Student: The target is peptide methionine sulfoxide reductase MsrB, from the Bacteroidota/Chlorobiota group: MQTWNDVIRLANHGSPAPDKRVEKTDAEWRAQLTPEQYHVTREHGTERAFTGEYCEAHEAGLYACVCCGTPLYDSRTKFESGTGWPSFTQPVDESAIRYKKDTSYGMTRVEVLCNVCDAHQGHVFPDGPPPGGLRLCINSASVKLVSETQKA

The starting nanobody is: EVQLVESGGGLVQPGRSLTLSCAASGFKVRYRRMGWYRQAPGKQRELVAAILRLSETYADSVKGRFTISRDNAKNSIYLQMNSLRPEDTALYYCAKWIGVFEDYIDNEDGVYWGQGTQVTVSS

Structure prediction before any mutation:
Amino acid sequence: MQTWNDVIRLANHGSPAPDKRVEKTDAEWRAQLTPEQYHVTREHGTERAFTGEYCEAHEAGLYACVCCGTPLYDSRTKFESGTGWPSFTQPVDESAIRYKKDTSYGMTRVEVLCNVCDAHQGHVFPDGPPPGGLRLCINSASVKLVSETQKA
Amino acid sequence: EVQLVESGGGLVQPGRSLTLSCAASGFKVRYRRMGWYRQAPGKQRELVAAILRLSETYADSVKGRFTISRDNAKNSIYLQMNSLRPEDTALYYCAKWIGVFEDYIDNEDGVYWGQGTQVTVSS
């Protein structure tokens, strides 16, 4: 279970290396992603609060990176934060995401990225529910839900 | 680091059963699409079965005879092979996909393979 101290340590020292990275050109990403998905994941955009597909989603499943398909969050860690963005308490494991310090506006935020393809996901905050205290505040456009009711 | 270690292969008579095991390390099988491929001599490697959470996929040739399963506590997957036929003779590989979308099932670049375990079905 990651805590805020773990997030800061990982932001300073790096996340465990993924077993494989996915690298594509901007043209290749534009060809596979909608304009909104591209803007959020490749240009570090933020979707408007309360407009994202998964803001109020309750369906059980895995939230995977929309770009590369890597599983990032389990629906069981999703919680209602009241912020207008889907929120999670933990990633699926330490190598799923990585953290990058964002020092804008005289305060430090921590950006969340897919560790496999560097897609921007959102930000993490220390104001989440116990026991970990984390709020992974994630753009719906950066993920796709693979529902437990879907056939493979 | 990712490791997949297959076991449970062997020589069996037609109609008998075997259970293959794959012990994984370096990641949690709970969150990944996992599966089994097989390759007979002179043939291309083919998907046998895959599992993601509650969803299972089987090749038509094994449907009803083979069952894939997962034990999250042991971080392992299994292939129960019943009613074995000579045509099931192959080297069986445990597989882990990088992505969880269905189009990854056919993407060789997104698959990590074990070393394989031999199954031989012969009279």
């Amino acid at each position: 279970m990651q805590t805020w101290n773990d997030v800061i340590r990982l932001a300073n020292h790096g996340s465990p290396a993924p077993d494989k990275r996915v690298e594509k050109t901007d043209a290749e990403w534009r060809a596979q992603l909608t304009p909104e998905q591209y803007h959020v994941t490749r240009e570090h955009g933020t979707e408007r609060a309360f407009t994202g597909e998964y803001c109020e989603a309750h369906e059980a499943g895995l939230y995977a990176c929309v770009c590369c398909g890597t599983p990032l969050y389990d629906s069981r860690t999703k919680f209602e934060s009241g912020t207008g963005w889907p929120s999670f308490t933990q990633p699926v494991d330490e190598s799923a995401i990585r953290y990058k310090k964002d020092t804008s506006y005289g305060m430090t935020r921590v950006e969340v990225l897919c560790n496999v393809c560097d897609a921007h996901q959102g930000h993490v905050f220390p104001d989440g529910p116990p026991p970990g205290g984390l709020r992974l505040c994630i753009n719906s456009a950066s993920v796709k839900l693979v529902s437990e009711t879907q056939k493979a | 680091e990712v490791q997949l270690v297959e076991s449970g292969g062997g020589l069996v008579q037609p109609g008998r059963s075997l259970t293959l095991s794959c012990a994984a390390s370096g990641f949690k099988v709970r969150y990944r699409r996992m599966g089994w491929y097989r390759q007979a001599p002179g043939k291309q490697r083919e998907l046998v079965a895959a599992i993601l959470r509650l969803s299972e996929t089987y090749a038509d040739s094994v449907k009803g005879r083979f069952t894939i399963s997962r034990d999250n506590a042991k971080n392992s997957i299994y292939l129960q092979m019943n009613s074995l036929r000579p045509e099931d003779t192959a080297l069986y590989y445990c597989a882990k996909w990088i992505g969880v979308f269905e189009d990854y099932i056919d993407n060789e670049d997104g698959v990590y393979w074990g070393q394989g375990t031999q199954v031989t079905v012969s009279s």

All structures and binding outcomes here are computed, not measured.

Numbering each chain sequentially, take Y31L+F101L. The binder's Y31, in CDR1, rests on target L62, D74 and V92, and its F101, in CDR3, on target A64, G69, K144 and V146. Is this variant affinity-enhancing, affinity-reducing or neutral?

Tutor: Affinity-reducing, by prediction, with no reliable bound arrangement. Losing two aromatic rings may remove too much packing, but neither change can be blamed individually.

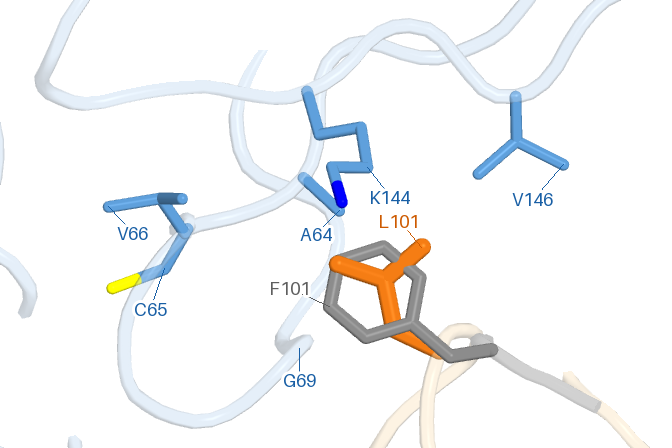
F101L beside target A64, G69, K144 and V146, with the old side chain gray, the new one orange and target residues blue. Dashes in these pictures mark polar contacts in a single prediction; some don't hold up in repeat predictions, and the text doesn't count them.

Student: In CDR3, G99 grazes target C68, G69 and T70, while Y104 lies against target C68 and hydrogen-bonds to its backbone. Where does G99I+Y104F land relative to the starting design?

Tutor: Below it in predicted binding, and its placement is uncertain. Isoleucine may crowd the target loop, or the tyrosine hydroxyl may be missed.

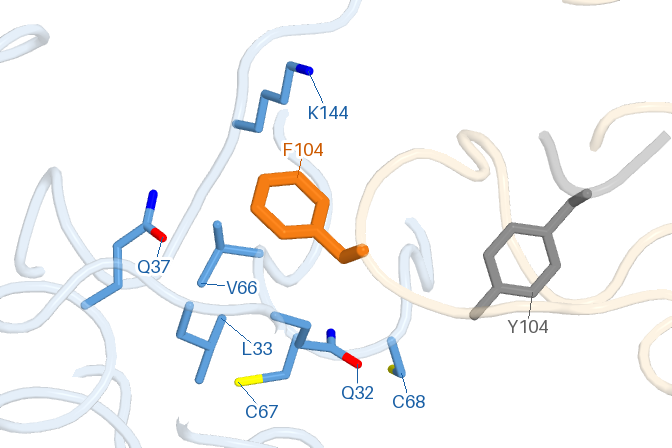
Y104F, laid onto the earlier design's pose, with target V66, C67 and C68.

Student: The binder's V100 touches target P71 and shares a backbone hydrogen bond with G69, which F101 also contacts. Would V100Q+F101H bind better or worse?

Tutor: Worse, the predictions say, and no convincing complex emerges. Both replacements are more polar, which probably suits this largely nonpolar patch poorly.

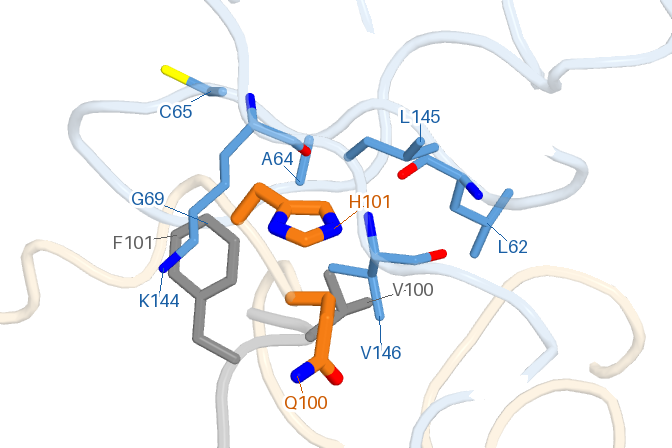
V100Q+F101H, laid onto the earlier design's pose, with target L62, A64, G69 and V146.

Student: R33, in CDR1, has no consistent target contact. How would you classify R33G?

Tutor: As affinity-reducing in the model, without a dependable pose. The contacts don't explain this, though glycine might loosen the loop.

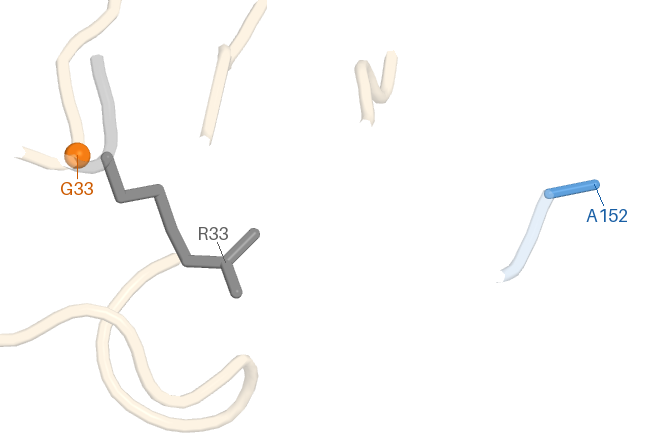
R33G with target A152.

Student: V100Q+F101Y replaces the valine on target P71 and the phenylalanine on target A64 and V146. Where does it land?

Tutor: Below the start in computed affinity, with no clear docking position. Keeping a ring at 101 is not enough here; the glutamine, the added hydroxyl or both could be responsible.

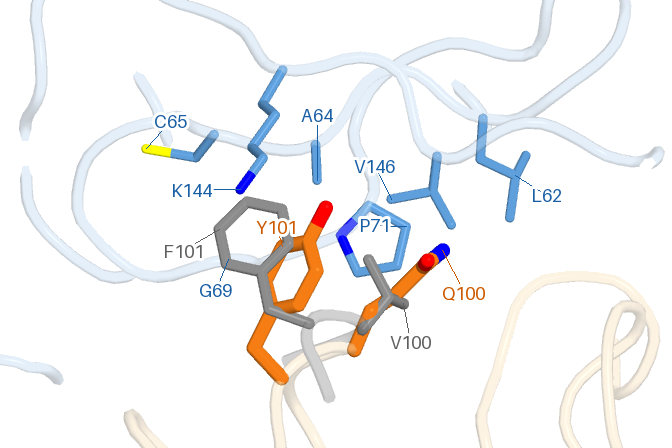
V100Q+F101Y with target A64, G69, P71 and V146.

Student: Binder G99 and F101 both lie by target G69, the glycine only loosely. Would G99L+F101T bind better or worse?

Tutor: It is predicted to bind worse, and its pose is unresolved. It adds bulk where space may be short and removes a broad packing surface, and either could hurt.

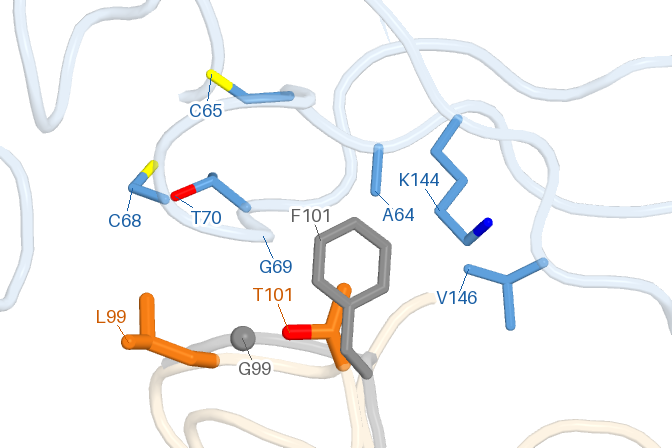
G99L+F101T with target C68, G69, T70 and K144.

Student: How does Y104F alone classify, given the tyrosine's packing and hydrogen bond with target C68?

Tutor: Neutral, by prediction, so it is not kept. The ring still meets C68, and the hydrogen bond appears dispensable. That points to G99I as the likely problem in the earlier pair.

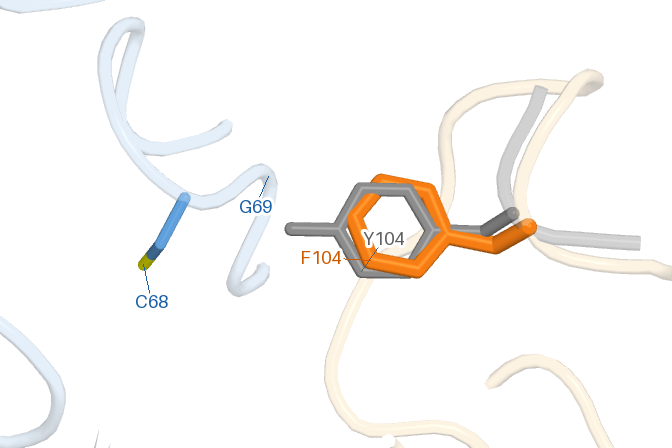
Y104F with target C68 and G69.

Student: Where does F101E land, replacing the ring against target A64, G69, K144 and V146?

Tutor: Below the start in modelled binding, with no trustworthy pose. Despite the nearby target lysine, burying a carboxylate among nonpolar groups is probably costly.

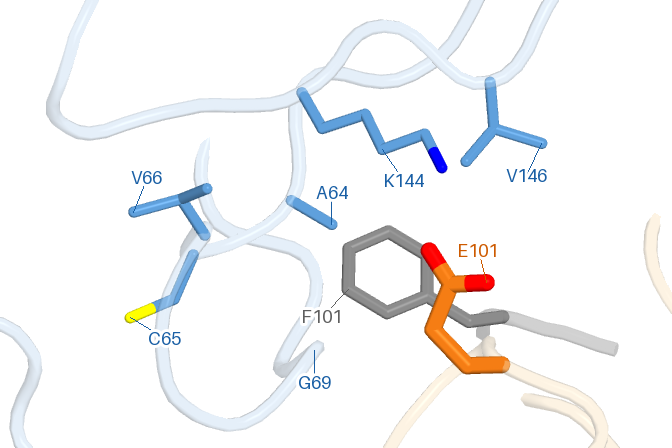
F101E with target A64, G69, K144 and V146.

Student: In CDR2, R53 leans on target L62 and forms salt bridges with D74 and E148. Would R53L bind better or worse?

Tutor: Far better, by prediction, and it becomes the current lead. The salt bridges go, and L53 rests against target E148. Binder Y31 gains a hydrogen bond to target D74, while binder R33 and L52 reach target A152. Exposed salt bridges often repay little of the cost of shedding water, and removing arginine may free D74 for the tyrosine.

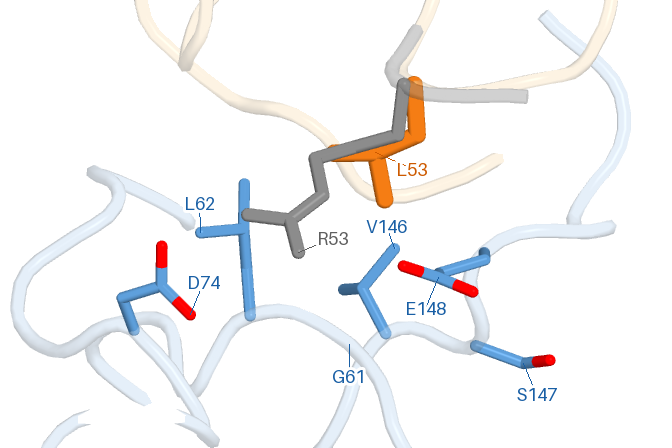
R53L with target L62, D74, V146 and E148.

Student: In CDR3, G99 skims target C68 through T70, and G110 has no stable contact. How would you classify G99S+G110Y?

Tutor: As affinity-enhancing in the model, so both changes join the current lead. S99 hydrogen-bonds to the backbone of target C68 and touches G69, while Y110 covers target V22. Binder I98 gains a backbone hydrogen bond to target T70, and Y104 reaches target V22, although some contacts with target E148 and A152 go. Serine may fit where larger residues cannot, but either change could supply the gain.

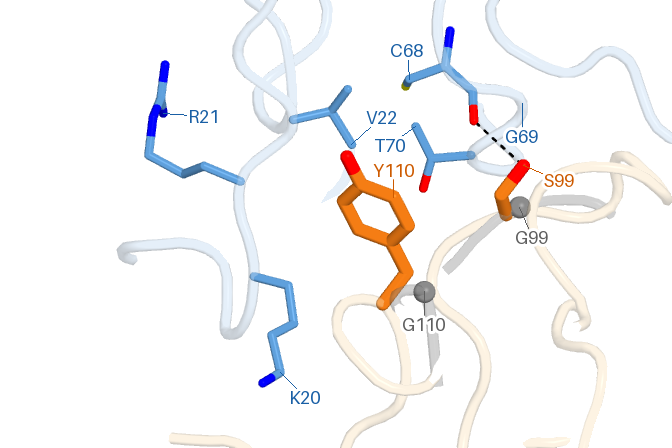
G99S+G110Y with target V22, C68, G69 and T70.

Student: Binder L53 now sits against target L62. Where does L53Y land relative to the current lead?

Tutor: Below it in predicted affinity. Y53 touches target L62 and E148, but CDR3 loses contacts with target T70, V22 and K24. Perhaps the ring shifts the binder, and this position prefers something more compact than tyrosine or arginine.

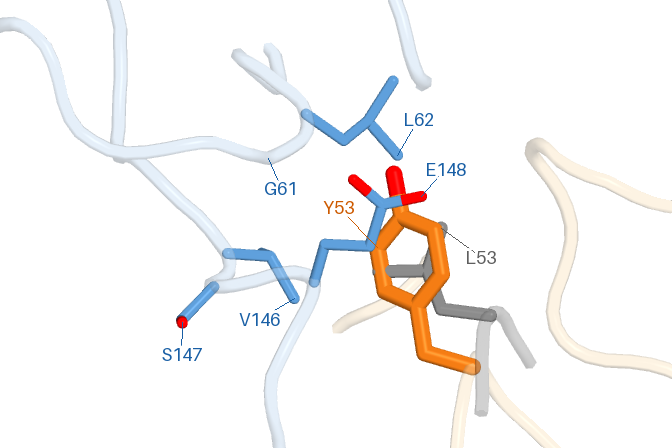
L53Y with target L62, V146 and E148.

Student: E56, in CDR2, brushes target A152, and F101 now contacts target V66, C68, G69 and K144. Would E56T+F101L bind better or worse?

Tutor: Neither; predicted binding is about the same, and the current lead stays. T56 remains marginal, and L101 keeps target G69 and K144. New contacts from binder R33 and L52 to target A152 may offset those lost at target T70 and V22.

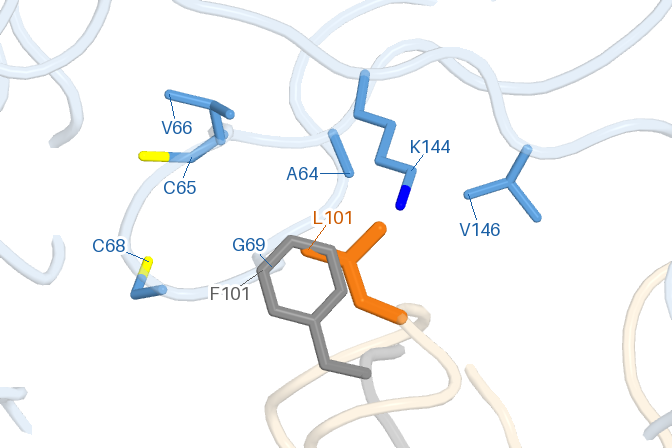
F101L, from E56T+F101L, with target V66, C68, G69 and K144.

Student: And how does F101L alone classify, at that same patch?

Tutor: Neutral in the predictions, and it is not carried forward. L101 lies on target A64, G69 and K144, so a nonaromatic hydrophobic residue seems sufficient here. That casts suspicion on Y31L in the first variant, though the background was different.

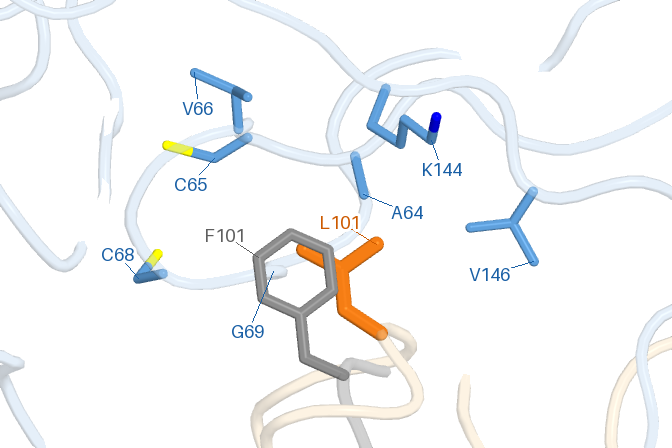
F101L with target A64, G69, K144 and V146.

Student: F27, in CDR1, makes only glancing contact with target D93. Where does F27K land?

Tutor: Below the current lead in computed binding. K27 gains a salt bridge to target D19 and a hydrogen bond to S95, yet binder I98 loses its bond to target T70 and Y104 leaves target V22. The phenylalanine may support CDR1's shape, which could matter more than the new polar contacts.

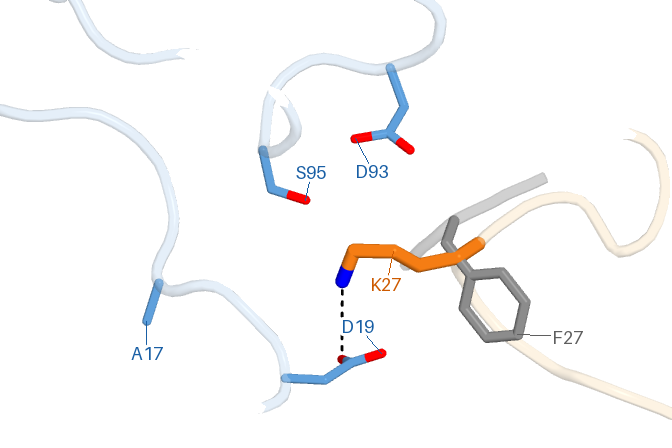
F27K with target D19, D93 and S95.

Student: R32, in CDR1, hydrogen-bonds to target T70, lies on P71 and forms a salt bridge with D93. S55, in CDR2, touches target A152. Would R32N+S55G bind better or worse?

Tutor: Worse, by prediction. N32 scarcely reaches P71 and D93, G55 has no lasting contact, and binder Y104 loses target V22 and K24. Asparagine may be too short, though the glycine could also contribute.

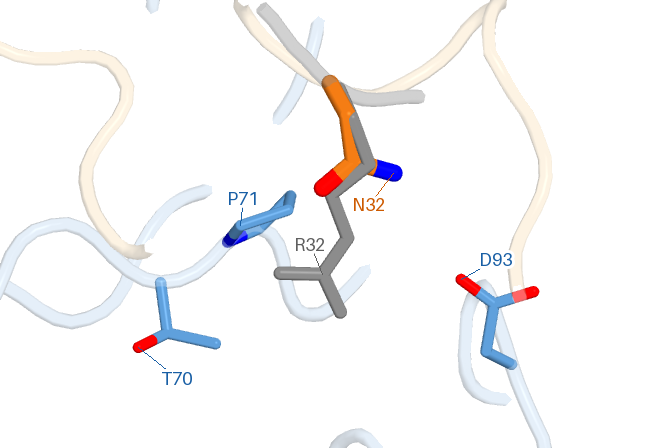
R32N with target T70, P71 and D93.

Student: Binder Y31 covers target L62, D74 and V92, hydrogen-bonding to D74, while V100 engages target G69 and P71. How would you classify Y31K+V100H?

Tutor: As strongly affinity-reducing in the model. K31 touches V92 and bonds to its backbone, but gives up L62 and D74. H100 keeps the valine's contacts and adds target L62. That suggests the lost tyrosine matters, although a cost from histidine cannot be excluded.

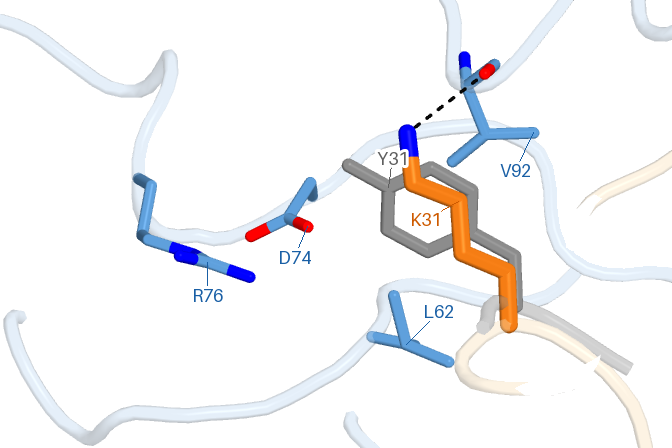
Y31K with target L62, D74, R76 and V92.

Student: Where does S55Q land, changing the serine against target A152?

Tutor: On par in predicted binding, so the current lead stands. Q55 only grazes target Q150, and binder L53 picks up target V146. This edge of the interface probably contributes little.

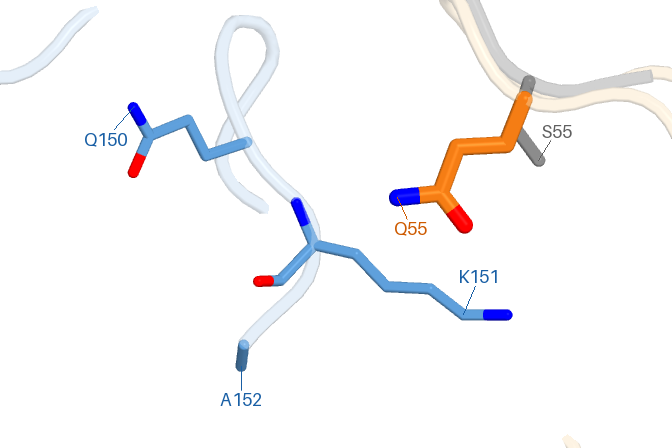
S55Q with target Q150, K151 and A152.

Student: Binder R32 engages target T70, P71 and D93, and V111, in CDR3, lightly brushes target K20. Would R32Y+V111I bind better or worse?

Tutor: Better, by prediction, and both changes are kept. Y32 lies on P71 and hydrogen-bonds to D93, while I111 still only brushes K20. Binder L53 gains target V146, and Y104 leaves target C68. Aromatic rings pack well against proline, making tyrosine a plausible source of the gain, but no variant separates the two changes.

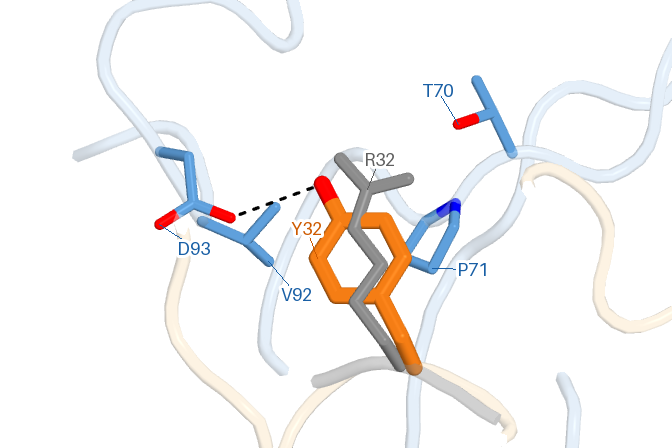
R32Y with target T70, P71, V92 and D93.

Student: Which design ranks highest overall?

Tutor: The one carrying R32Y+R53L+G99S+G110Y+V111I. It is predicted to bind far better than the start, with a confidently modelled interface. Its sequence is: EVQLVESGGGLVQPGRSLTLSCAASGFKVRYYRMGWYRQAPGKQRELVAAILLLSETYADSVKGRFTISRDNAKNSIYLQMNSLRPEDTALYYCAKWISVFEDYIDNEDYIYWGQGTQVTVSS

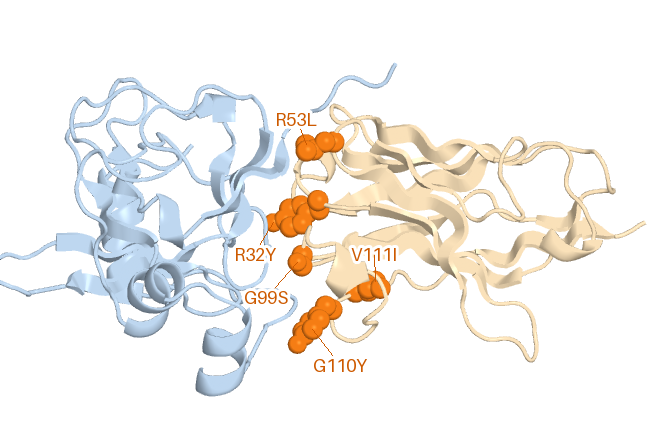
The whole final complex, with the target pale blue, the binder pale orange and side chains that differ from the start as orange spheres.

Student: What does this target want from a binder?

Tutor: In CDR1, the predictions favor tyrosines that both pack and hydrogen-bond: Y31 against target L62, D74 and V92, and Y32 against target P71 and D93. In CDR2, they favor a compact hydrophobic residue at 53, where leucine meets target L62, V146 and E148 and outranks both arginine and tyrosine.

In CDR3, they favor a close fit along target C68 to P71, with backbone hydrogen bonds from I98 and V100, a small residue such as serine at 99, and phenylalanine or possibly leucine at 101. The best design also sets Y110 on target V22 and K96 against target D19. Binder positions 55 and 56, and the hydroxyl of Y104, appear more forgiving.

The predictions argue against a negative charge at 101 and, less cleanly because the changes come in pairs, against bulk at 99, polar residues at 100, a short side chain at 32 and losing the ring at 31. They also favor keeping binder F27 and R33, whose replacement lowers predicted affinity even though they make little contact with the target.